Side-chain replacements in an antibody against La-related protein 1C

The target is the HTH La-type RNA-binding domain of Arabidopsis thaliana La-related protein 1C: HYQDPPLHMKLHKQIQYYFSDENLITDIYLRGFMNNEGFVPLRVVAGFKKVAELTDNIQQIVEALQNSPHVEVQGDFIRKRDNWQNWVLR

The starting antibody Fv, numbered sequentially along each chain, is: VH: EVQLVQSGAEVKKPGSSVKVSCKASGGSFNGYWISWVRQAPGQGLEWMGVIFPILGYTNYAQKFQGRVTITADESTSTAYMELSSLRSEDTAVYYCARPDLDSNGGFLTYWGQGTLVTVSS VL: NFMLTQPHSVSESPGKTVTISCTRSSGSIRIGFIQWYQQRPGSAPTTVIYEDSKRLSGVPDRFSGSIDSSSNSASLTISGLKTEDEADYYCQSHDYDEKGLVFGGGTKLTVL

In silico complex, binder last:
Amino acid sequence: HYQDPPLHMKLHKQIQYYFSDENLITDIYLRGFMNNEGFVPLRVVAGFKKVAELTDNIQQIVEALQNSPHVEVQGDFIRKRDNWQNWVLR
Amino acid sequence: EVQLVQSGAEVKKPGSSVKVSCKASGGSFNGYWISWVRQAPGQGLEWMGVIFPILGYTNYAQKFQGRVTITADESTSTAYMELSSLRSEDTAVYYCARPDLDSNGGFLTYWGQGTLVTVSS
Amino acid sequence: NFMLTQPHSVSESPGKTVTISCTRSSGSIRIGFIQWYQQRPGSAPTTVIYEDSKRLSGVPDRFSGSIDSSSNSASLTISGLKTEDEADYYCQSHDYDEKGLVFGGGTKLTVL
Repeated sequence: HYQDPPLHMKLHKQIQYYFSDENLITDIYLRGFMNNEGFVPLRVVAGFKKVAELTDNIQQIVEALQNSPHVEVQGDFIRKRDNWQNWVLR
Repeated sequence: EVQLVQSGAEVKKPGSSVKVSCKASGGSFNGYWISWVRQAPGQGLEWMGVIFPILGYTNYAQKFQGRVTITADESTSTAYMELSSLRSEDTAVYYCARPDLDSNGGFLTYWGQGTLVTVSS
Repeated sequence: NFMLTQPHSVSESPGKTVTISCTRSSGSIRIGFIQWYQQRPGSAPTTVIYEDSKRLSGVPDRFSGSIDSSSNSASLTISGLKTEDEADYYCQSHDYDEKGLVFGGGTKLTVL
């Protein structure tokens, strides 16, 4: 029987997409929350529709991204690992 | 210290437009969301829209979509809110507000003094 | 899009403690940050609490904010009430789908 992907895989895929080059080129809204070091609060990302539909639990988001090669989580914040400077709007 | 100084009170007729200015001083302007919030007499706070000045990115509350235009002039650190097709229920104090650098969550640390717009026939 | 509901008014005596509630109508209160603003008559609002429970610099520690997931609400608690605390208080959250801010209806605090 078919089974939907587990929650952590859905979270991993969706959040990595937000921080992909493809999305960041046009996503001024997300980039507007970046600080000078490219970090966005996790709770902002958690508020985006496609994440909020999956969970309201920040710890599940952190756990889903522990091994991501694309994003890094530091405390309550998340950023793109490589070339994050290119996306900061300051 | 960041200060937001708004233009003076205005009296308008129904069907006209108003443009309120909000000049920022004492801090960075371009890298922050600038929100416009209004308050009708005796009523609560109502969010109208926001601009991220560095790219002119705007978003408006659905209620005001089509009537409100928010702009910014980076060279003068001034944001503008224009509301068209005015009605008596648009009588309110209009505030601009900006978050602090320490908060990426979009809370409103600095508020302008408010601009009273009265719409009367 | 959701609403934030506050009691219209609360009152309490000087030196006592008051709690002002802010209930979210749909979606989790844990999504988005909760801010609290104080507005005295004739003045612009000022921030007292940001990001659920953090006090803005200069705000007395008798002001505190909290979140309760079971009631889907936030609370502003003011202990040791002073007459200068008499004001309107608004909670506010962010609607990241509509890309805007949502304010509660406001609560008039009377200190008597």

All structures and binding effects described here are predicted by computation rather than measured.

The first candidate is VL K99M, replacing a lysine that rests against target Tyr29. With K99M in place, the binder is predicted to underperform the starting design, which remains the baseline until a candidate improves on it. Methionine still touches Tyr29, so the missing positive charge may be the cost.

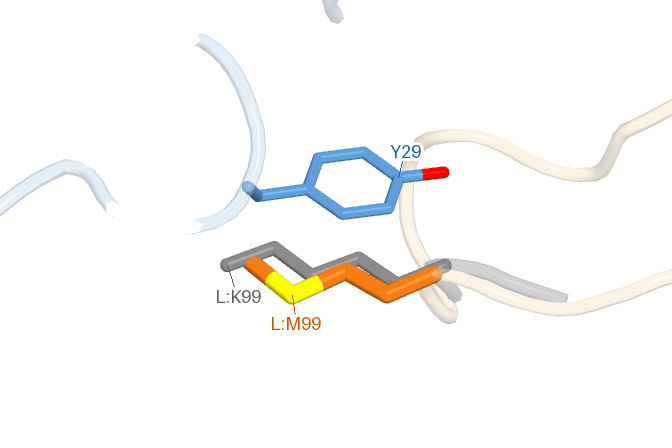
VL K99M beside target Tyr29, with the old side chain gray, the new one orange and the target blue. In every panel, a dashed line is a polar contact in that particular model; the text goes by what most predictions agree on, which may be fewer bonds.

VL K99Y puts a ring at the same position beside target Tyr29. The predicted annotation is affinity-reducing. Tyrosine keeps that contact, and VH Asn104 gains hydrogen bonds, but these apparently cannot make up for the lysine.

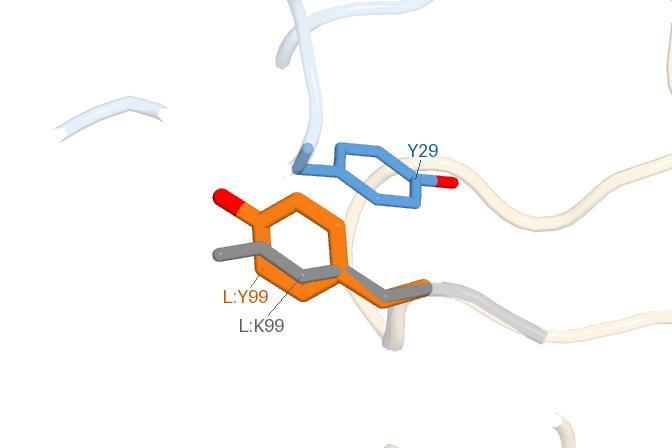
VL K99Y beside target Tyr29.

VL Y96T replaces a CDR-L3 tyrosine nestled among target Tyr29, Phe33, Val44, Gly47 and Phe48. Following Y96T, the binder is expected to bind more weakly. Threonine hydrogen-bonds to the target backbone but misses Tyr29 and Phe33, suggesting that this hydrophobic patch needs a large ring.

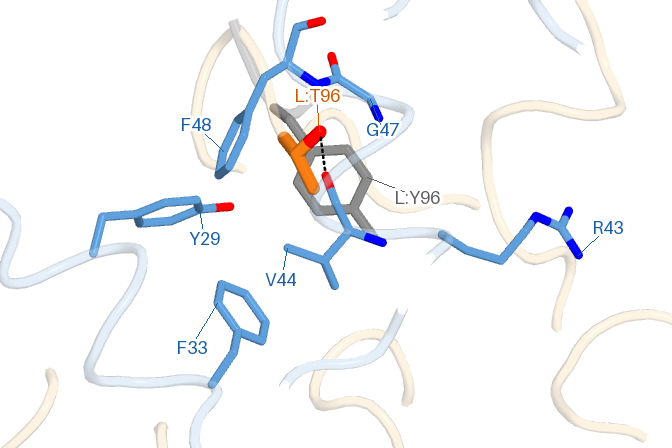
VL Y96T among target Tyr29, Phe33, Val44, Gly47 and Phe48.

VL R30S changes a CDR-L1 arginine whose backbone hydrogen-bonds to target Arg43. Our model estimates that it probably diminishes binding. Serine preserves that bond, but VL Ser28 loses its hydrogen bond to target Asp56, so any cost may be indirect.

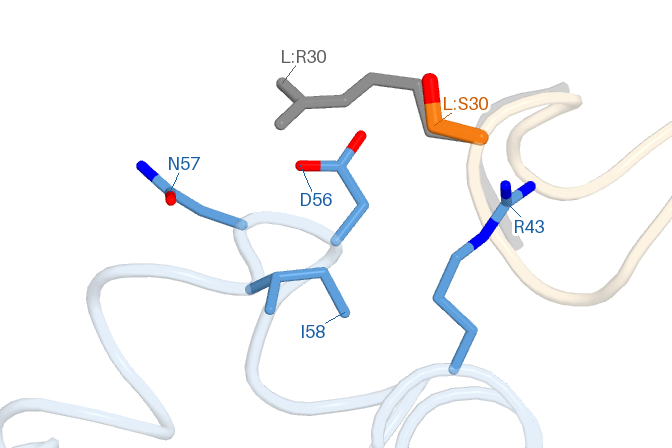
VL R30S near target Arg43 and Asp56.

VL Y96Q returns to the tyrosine in the target's hydrophobic patch. With glutamine in place, the binder is predicted to fall below the baseline. Glutamine bonds to the backbone of target Val44 and touches Gly47 and Phe48, but polar bonding again seems a poor substitute for broad aromatic packing.

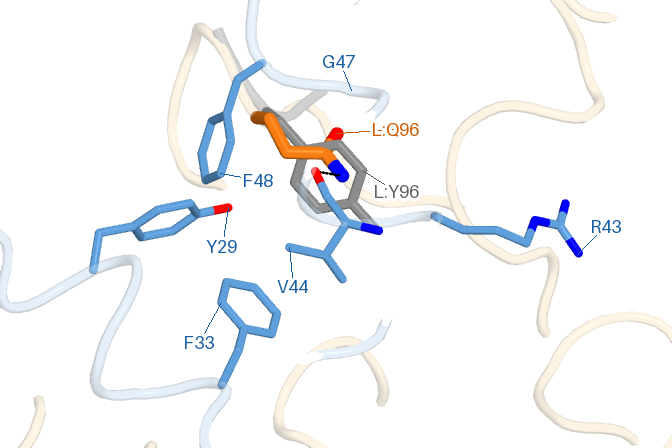
VL Y96Q among target Tyr29, Phe33, Val44, Gly47 and Phe48.

VH L55I/Y57V alters two CDR-H2 residues lying against target Ile28, with the leucine also reaching Leu89. The computed annotation is affinity-reducing. Both new residues touch Ile28, but position 55 loses Leu89, and CDR-L1 loses backbone hydrogen bonds to target Arg43. Either replacement could be responsible.

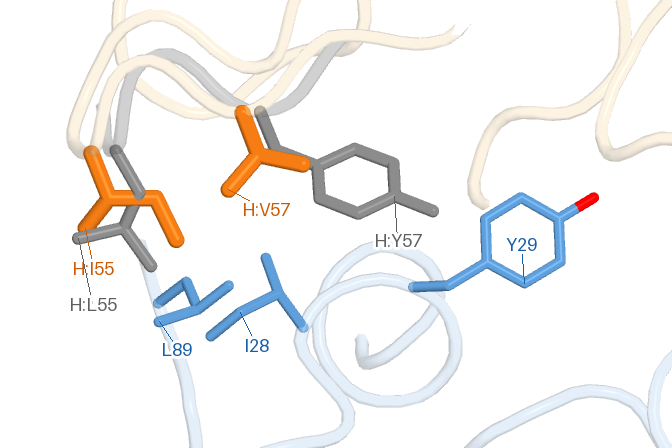
VH L55I/Y57V near target Ile28, Tyr29 and Leu89.

VH N104P replaces a CDR-H3 asparagine that only grazes target Phe33, Pro41, Val44 and Phe77. Following N104P, predicted binding is slightly stronger, and this candidate becomes the baseline. The proline settles against target Pro41, and its ring may also stiffen the loop.

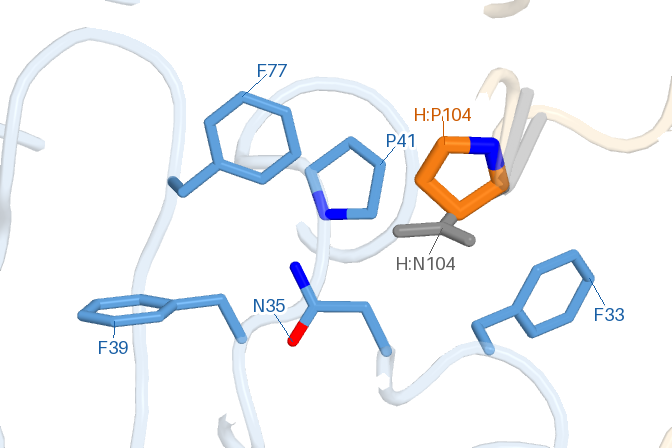
VH N104P near target Phe33, Pro41 and Phe77.

VH G31N/I54T changes a glycine whose backbone bonds to target Arg90 and an isoleucine that brushes target Leu89. Our model estimates that binding hardly changes, so the pair is dropped. Asparagine touches Arg90, while threonine makes no lasting contact. A new salt bridge from VH Asp102 to Arg90 may offset contacts lost by VH Trp33.

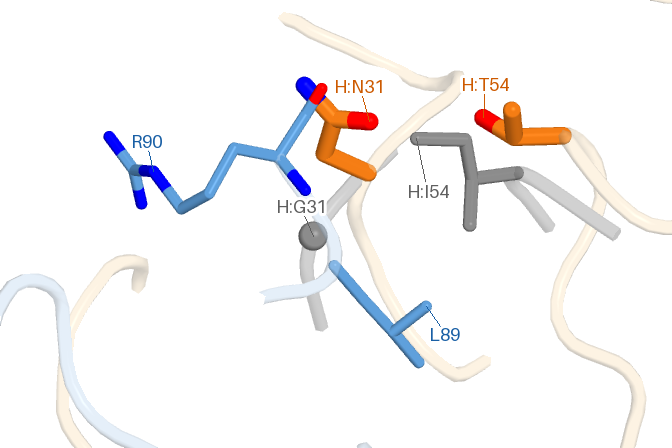
VH G31N/I54T near target Leu89 and Arg90.

VH W33I/VL K99L replaces two residues touching target Tyr29. The tryptophan also covers target Gly32 and hydrogen-bonds to its backbone. With both replacements in place, the binder is predicted to fall far below the baseline. No reliable pose emerges, so contacts cannot explain the loss or divide it between them.

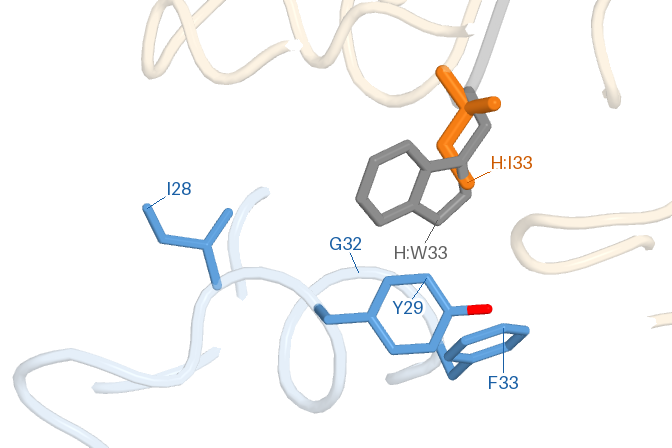
VH W33I near target Ile28, Tyr29, Gly32 and Phe33.

VL I31K/F33L alters CDR-L1, where the isoleucine meets target Ala46, Gly47 and Asp56, and the phenylalanine meets Pro41 and Arg43. The predicted annotation is strongly affinity-reducing. Lysine touches only target Ala52 and leucine only Arg43, while VL Arg30 sits near the similarly charged Arg43. Lost packing and repulsion may both contribute.

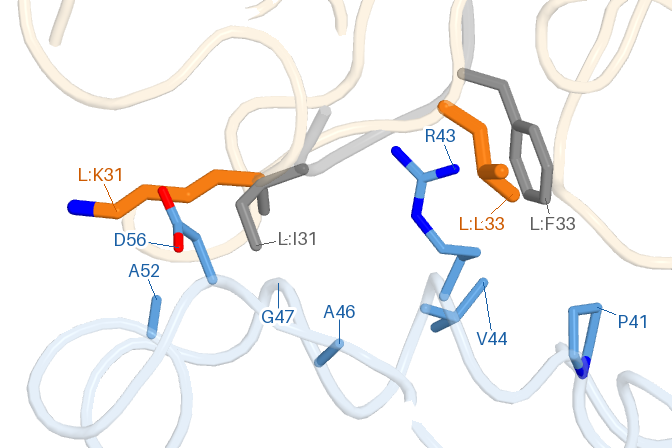
VL I31K/F33L near target Pro41, Arg43, Ala46, Ala52 and Asp56.

VL I34V shortens a residue with no persistent target contact. Following I34V, the binder is expected to bind about as strongly as before, and the baseline stands. Valine also stays clear of the target, which likely explains the tolerance.

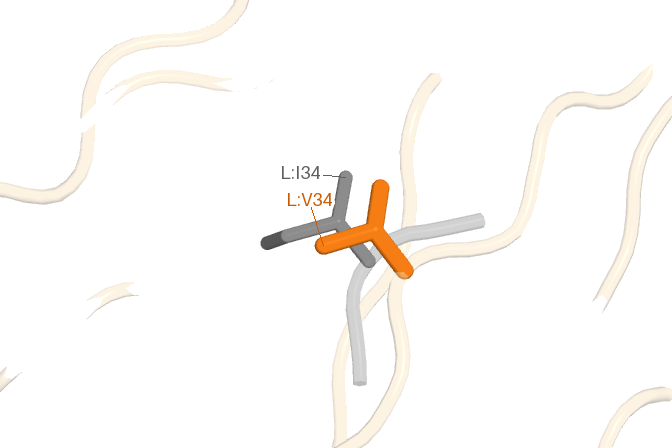
VL I34V, with no target residue close enough to draw.

VH P104G/VL I31F replaces the proline on target Pro41 and the isoleucine on target Ala46, Gly47 and Asp56. Our model estimates little change in binding, and neither is kept. Glycine only skims the target, while phenylalanine trades Ala46 for Ala52. Opposing effects could be cancelling.

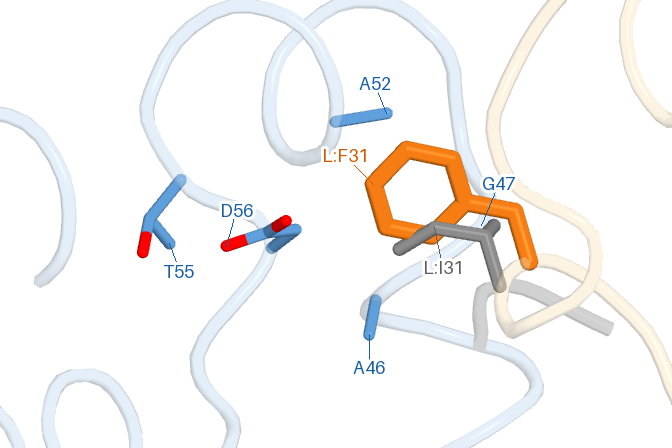
VL I31F near target Ala46, Gly47, Ala52 and Asp56.

VH Y57M replaces the tyrosine against target Ile28. With Y57M in place, the binder is predicted to underperform the baseline by a wide margin. Methionine touches both Ile28 and Tyr29, though VL Tyr96 loses target Phe33. The contacts hardly explain so large a drop, but the ring's rigid shape may matter.

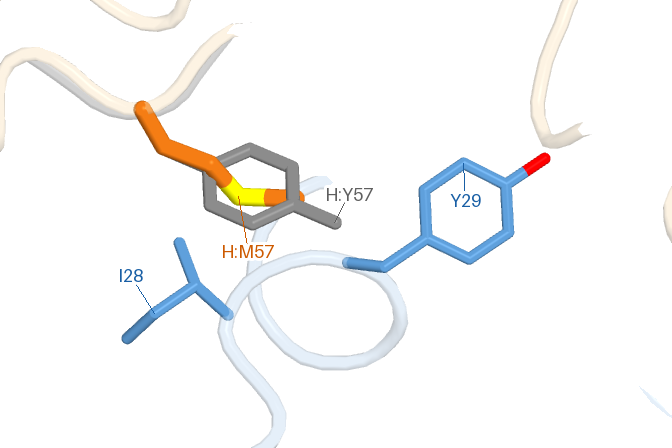
VH Y57M beside target Ile28 and Tyr29.

VH L55Y enlarges the leucine touching target Ile28 and Leu89. The computed annotation is affinity-neutral, so leucine stays. Tyrosine keeps both contacts and hydrogen-bonds to target Arg31, a bond that may be worth little more than one to water.

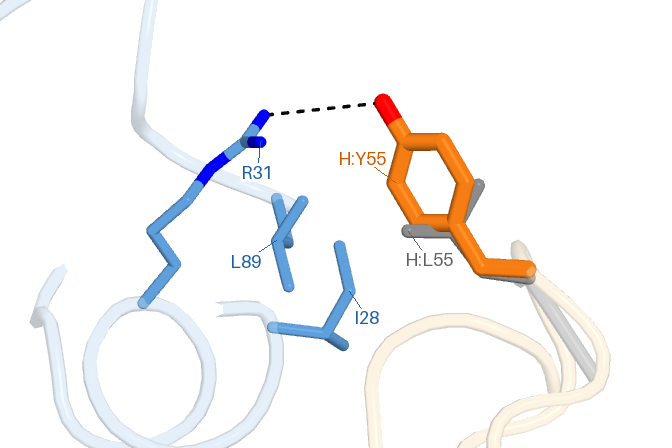
VH L55Y near target Ile28, Arg31 and Leu89.

VH L55K gives the same position a positive charge. Following L55K, the binder is predicted to bind more strongly, and lysine joins the baseline. Its long hydrocarbon stem still reaches target Ile28 and Leu89, and VH Trp33 gains target Phe33. That packing may help, but the lysine lies near positively charged target Arg31, so the gain is not fully explained.

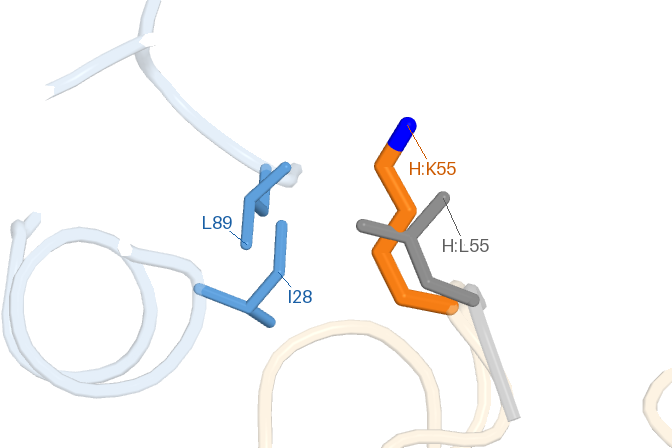
VH L55K beside target Ile28 and Leu89.

VH G31W adds bulk at the CDR-H1 glycine bonded to target Arg90. Our model estimates that it diminishes binding. The new ring leans on Arg90, but VH Trp33 loses its bond to target Gly32 and its contact with Phe33, suggesting that the loop is displaced.

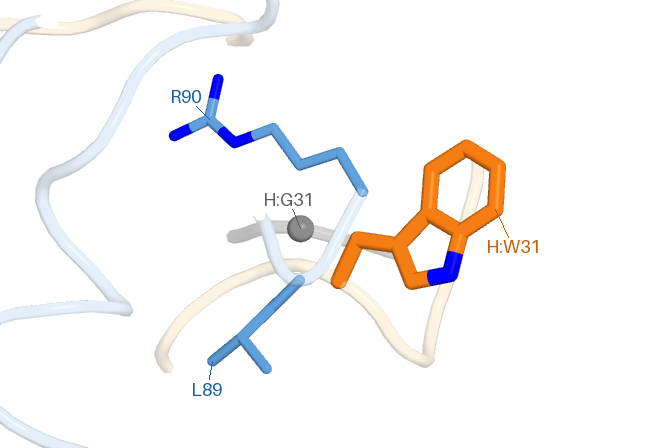
VH G31W near target Leu89 and Arg90.

VH W33F shrinks the ring that covers target Tyr29, Gly32 and Phe33 and bonds to the Gly32 backbone. With W33F in place, the binder is predicted to roughly match the baseline, which keeps tryptophan. Phenylalanine retains the packing without the hydrogen bond, so the aromatic surface is probably what counts.

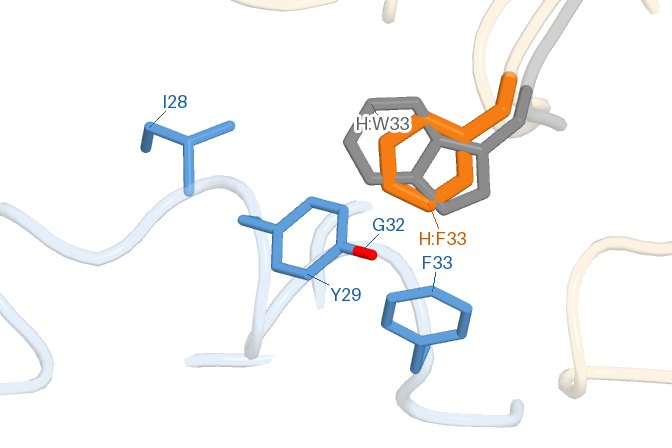
VH W33F near target Tyr29, Gly32 and Phe33.

VL I31Y replaces an isoleucine now touching target Ala46 and Asp56. The predicted annotation is affinity-reducing. Tyrosine hydrogen-bonds to the backbone of target Ala52, Thr55 and Asp56, but leaves Ala46, while VH Trp33 loses contacts and VH Pro104 leaves target Pro41. Local gains may come at the expense of the overall fit.

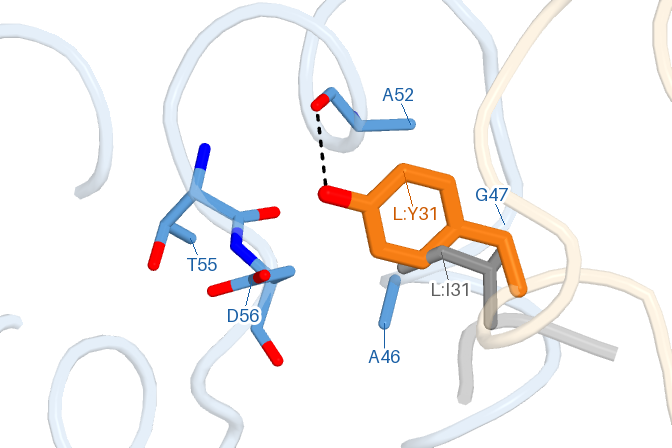
VL I31Y near target Ala46, Ala52, Thr55 and Asp56.

VH P99L/VL K99R changes a CDR-H3 proline with no stable target contact and the lysine on target Tyr29. Following these replacements, predicted binding is slightly stronger, and both are kept. Leucine remains off the target, while arginine keeps Tyr29 and forms a salt bridge with target Asp27. That bridge is a plausible cause, but the leucine could also help by reshaping its loop.

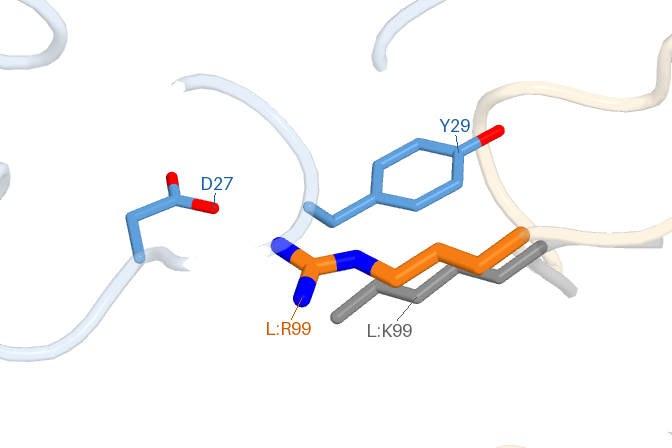
VL K99R beside target Asp27 and Tyr29.

The best design carries VH L55K/P99L/N104P and VL K99R. It has a confidently modelled interface and is predicted to bind far better than the start. Its sequence is: VH: EVQLVQSGAEVKKPGSSVKVSCKASGGSFNGYWISWVRQAPGQGLEWMGVIFPIKGYTNYAQKFQGRVTITADESTSTAYMELSSLRSEDTAVYYCARLDLDSPGGFLTYWGQGTLVTVSS VL: NFMLTQPHSVSESPGKTVTISCTRSSGSIRIGFIQWYQQRPGSAPTTVIYEDSKRLSGVPDRFSGSIDSSSNSASLTISGLKTEDEADYYCQSHDYDERGLVFGGGTKLTVL

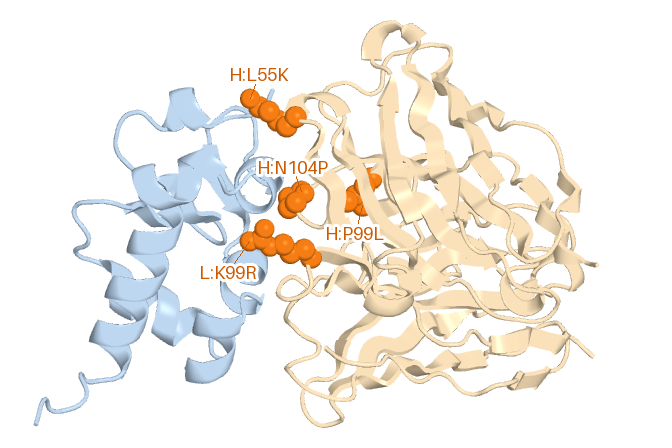
The final complex, with the target pale blue, the binder pale orange and the replaced side chains as orange spheres.

The predictions favor aromatic residues around target Ile28, Tyr29, Gly32 and the adjoining hydrophobic patch: tyrosine at VL 96 and VH 57, and tryptophan or phenylalanine at VH 33. They also favor a long, positive side chain at VL 99 near target Asp27, lysine at VH 55 across target Ile28 and Leu89, and, slightly, proline at VH 104. In the final model, VL Ile31 and VL Phe33 cover target Ala46, Pro41 and Arg43, while VL Asp52 and VH Asp102, neither tested by replacement, pair with target Arg43 and Arg90 respectively.

The predictions disfavor giving up the rings at VL 96 or VH 57, neutralizing VL 99, placing tryptophan at VH 31 or tyrosine at VL 31, and the pair VL I31K/F33L. Against this target, extra hydrogen bonds are not expected to pay for lost packing.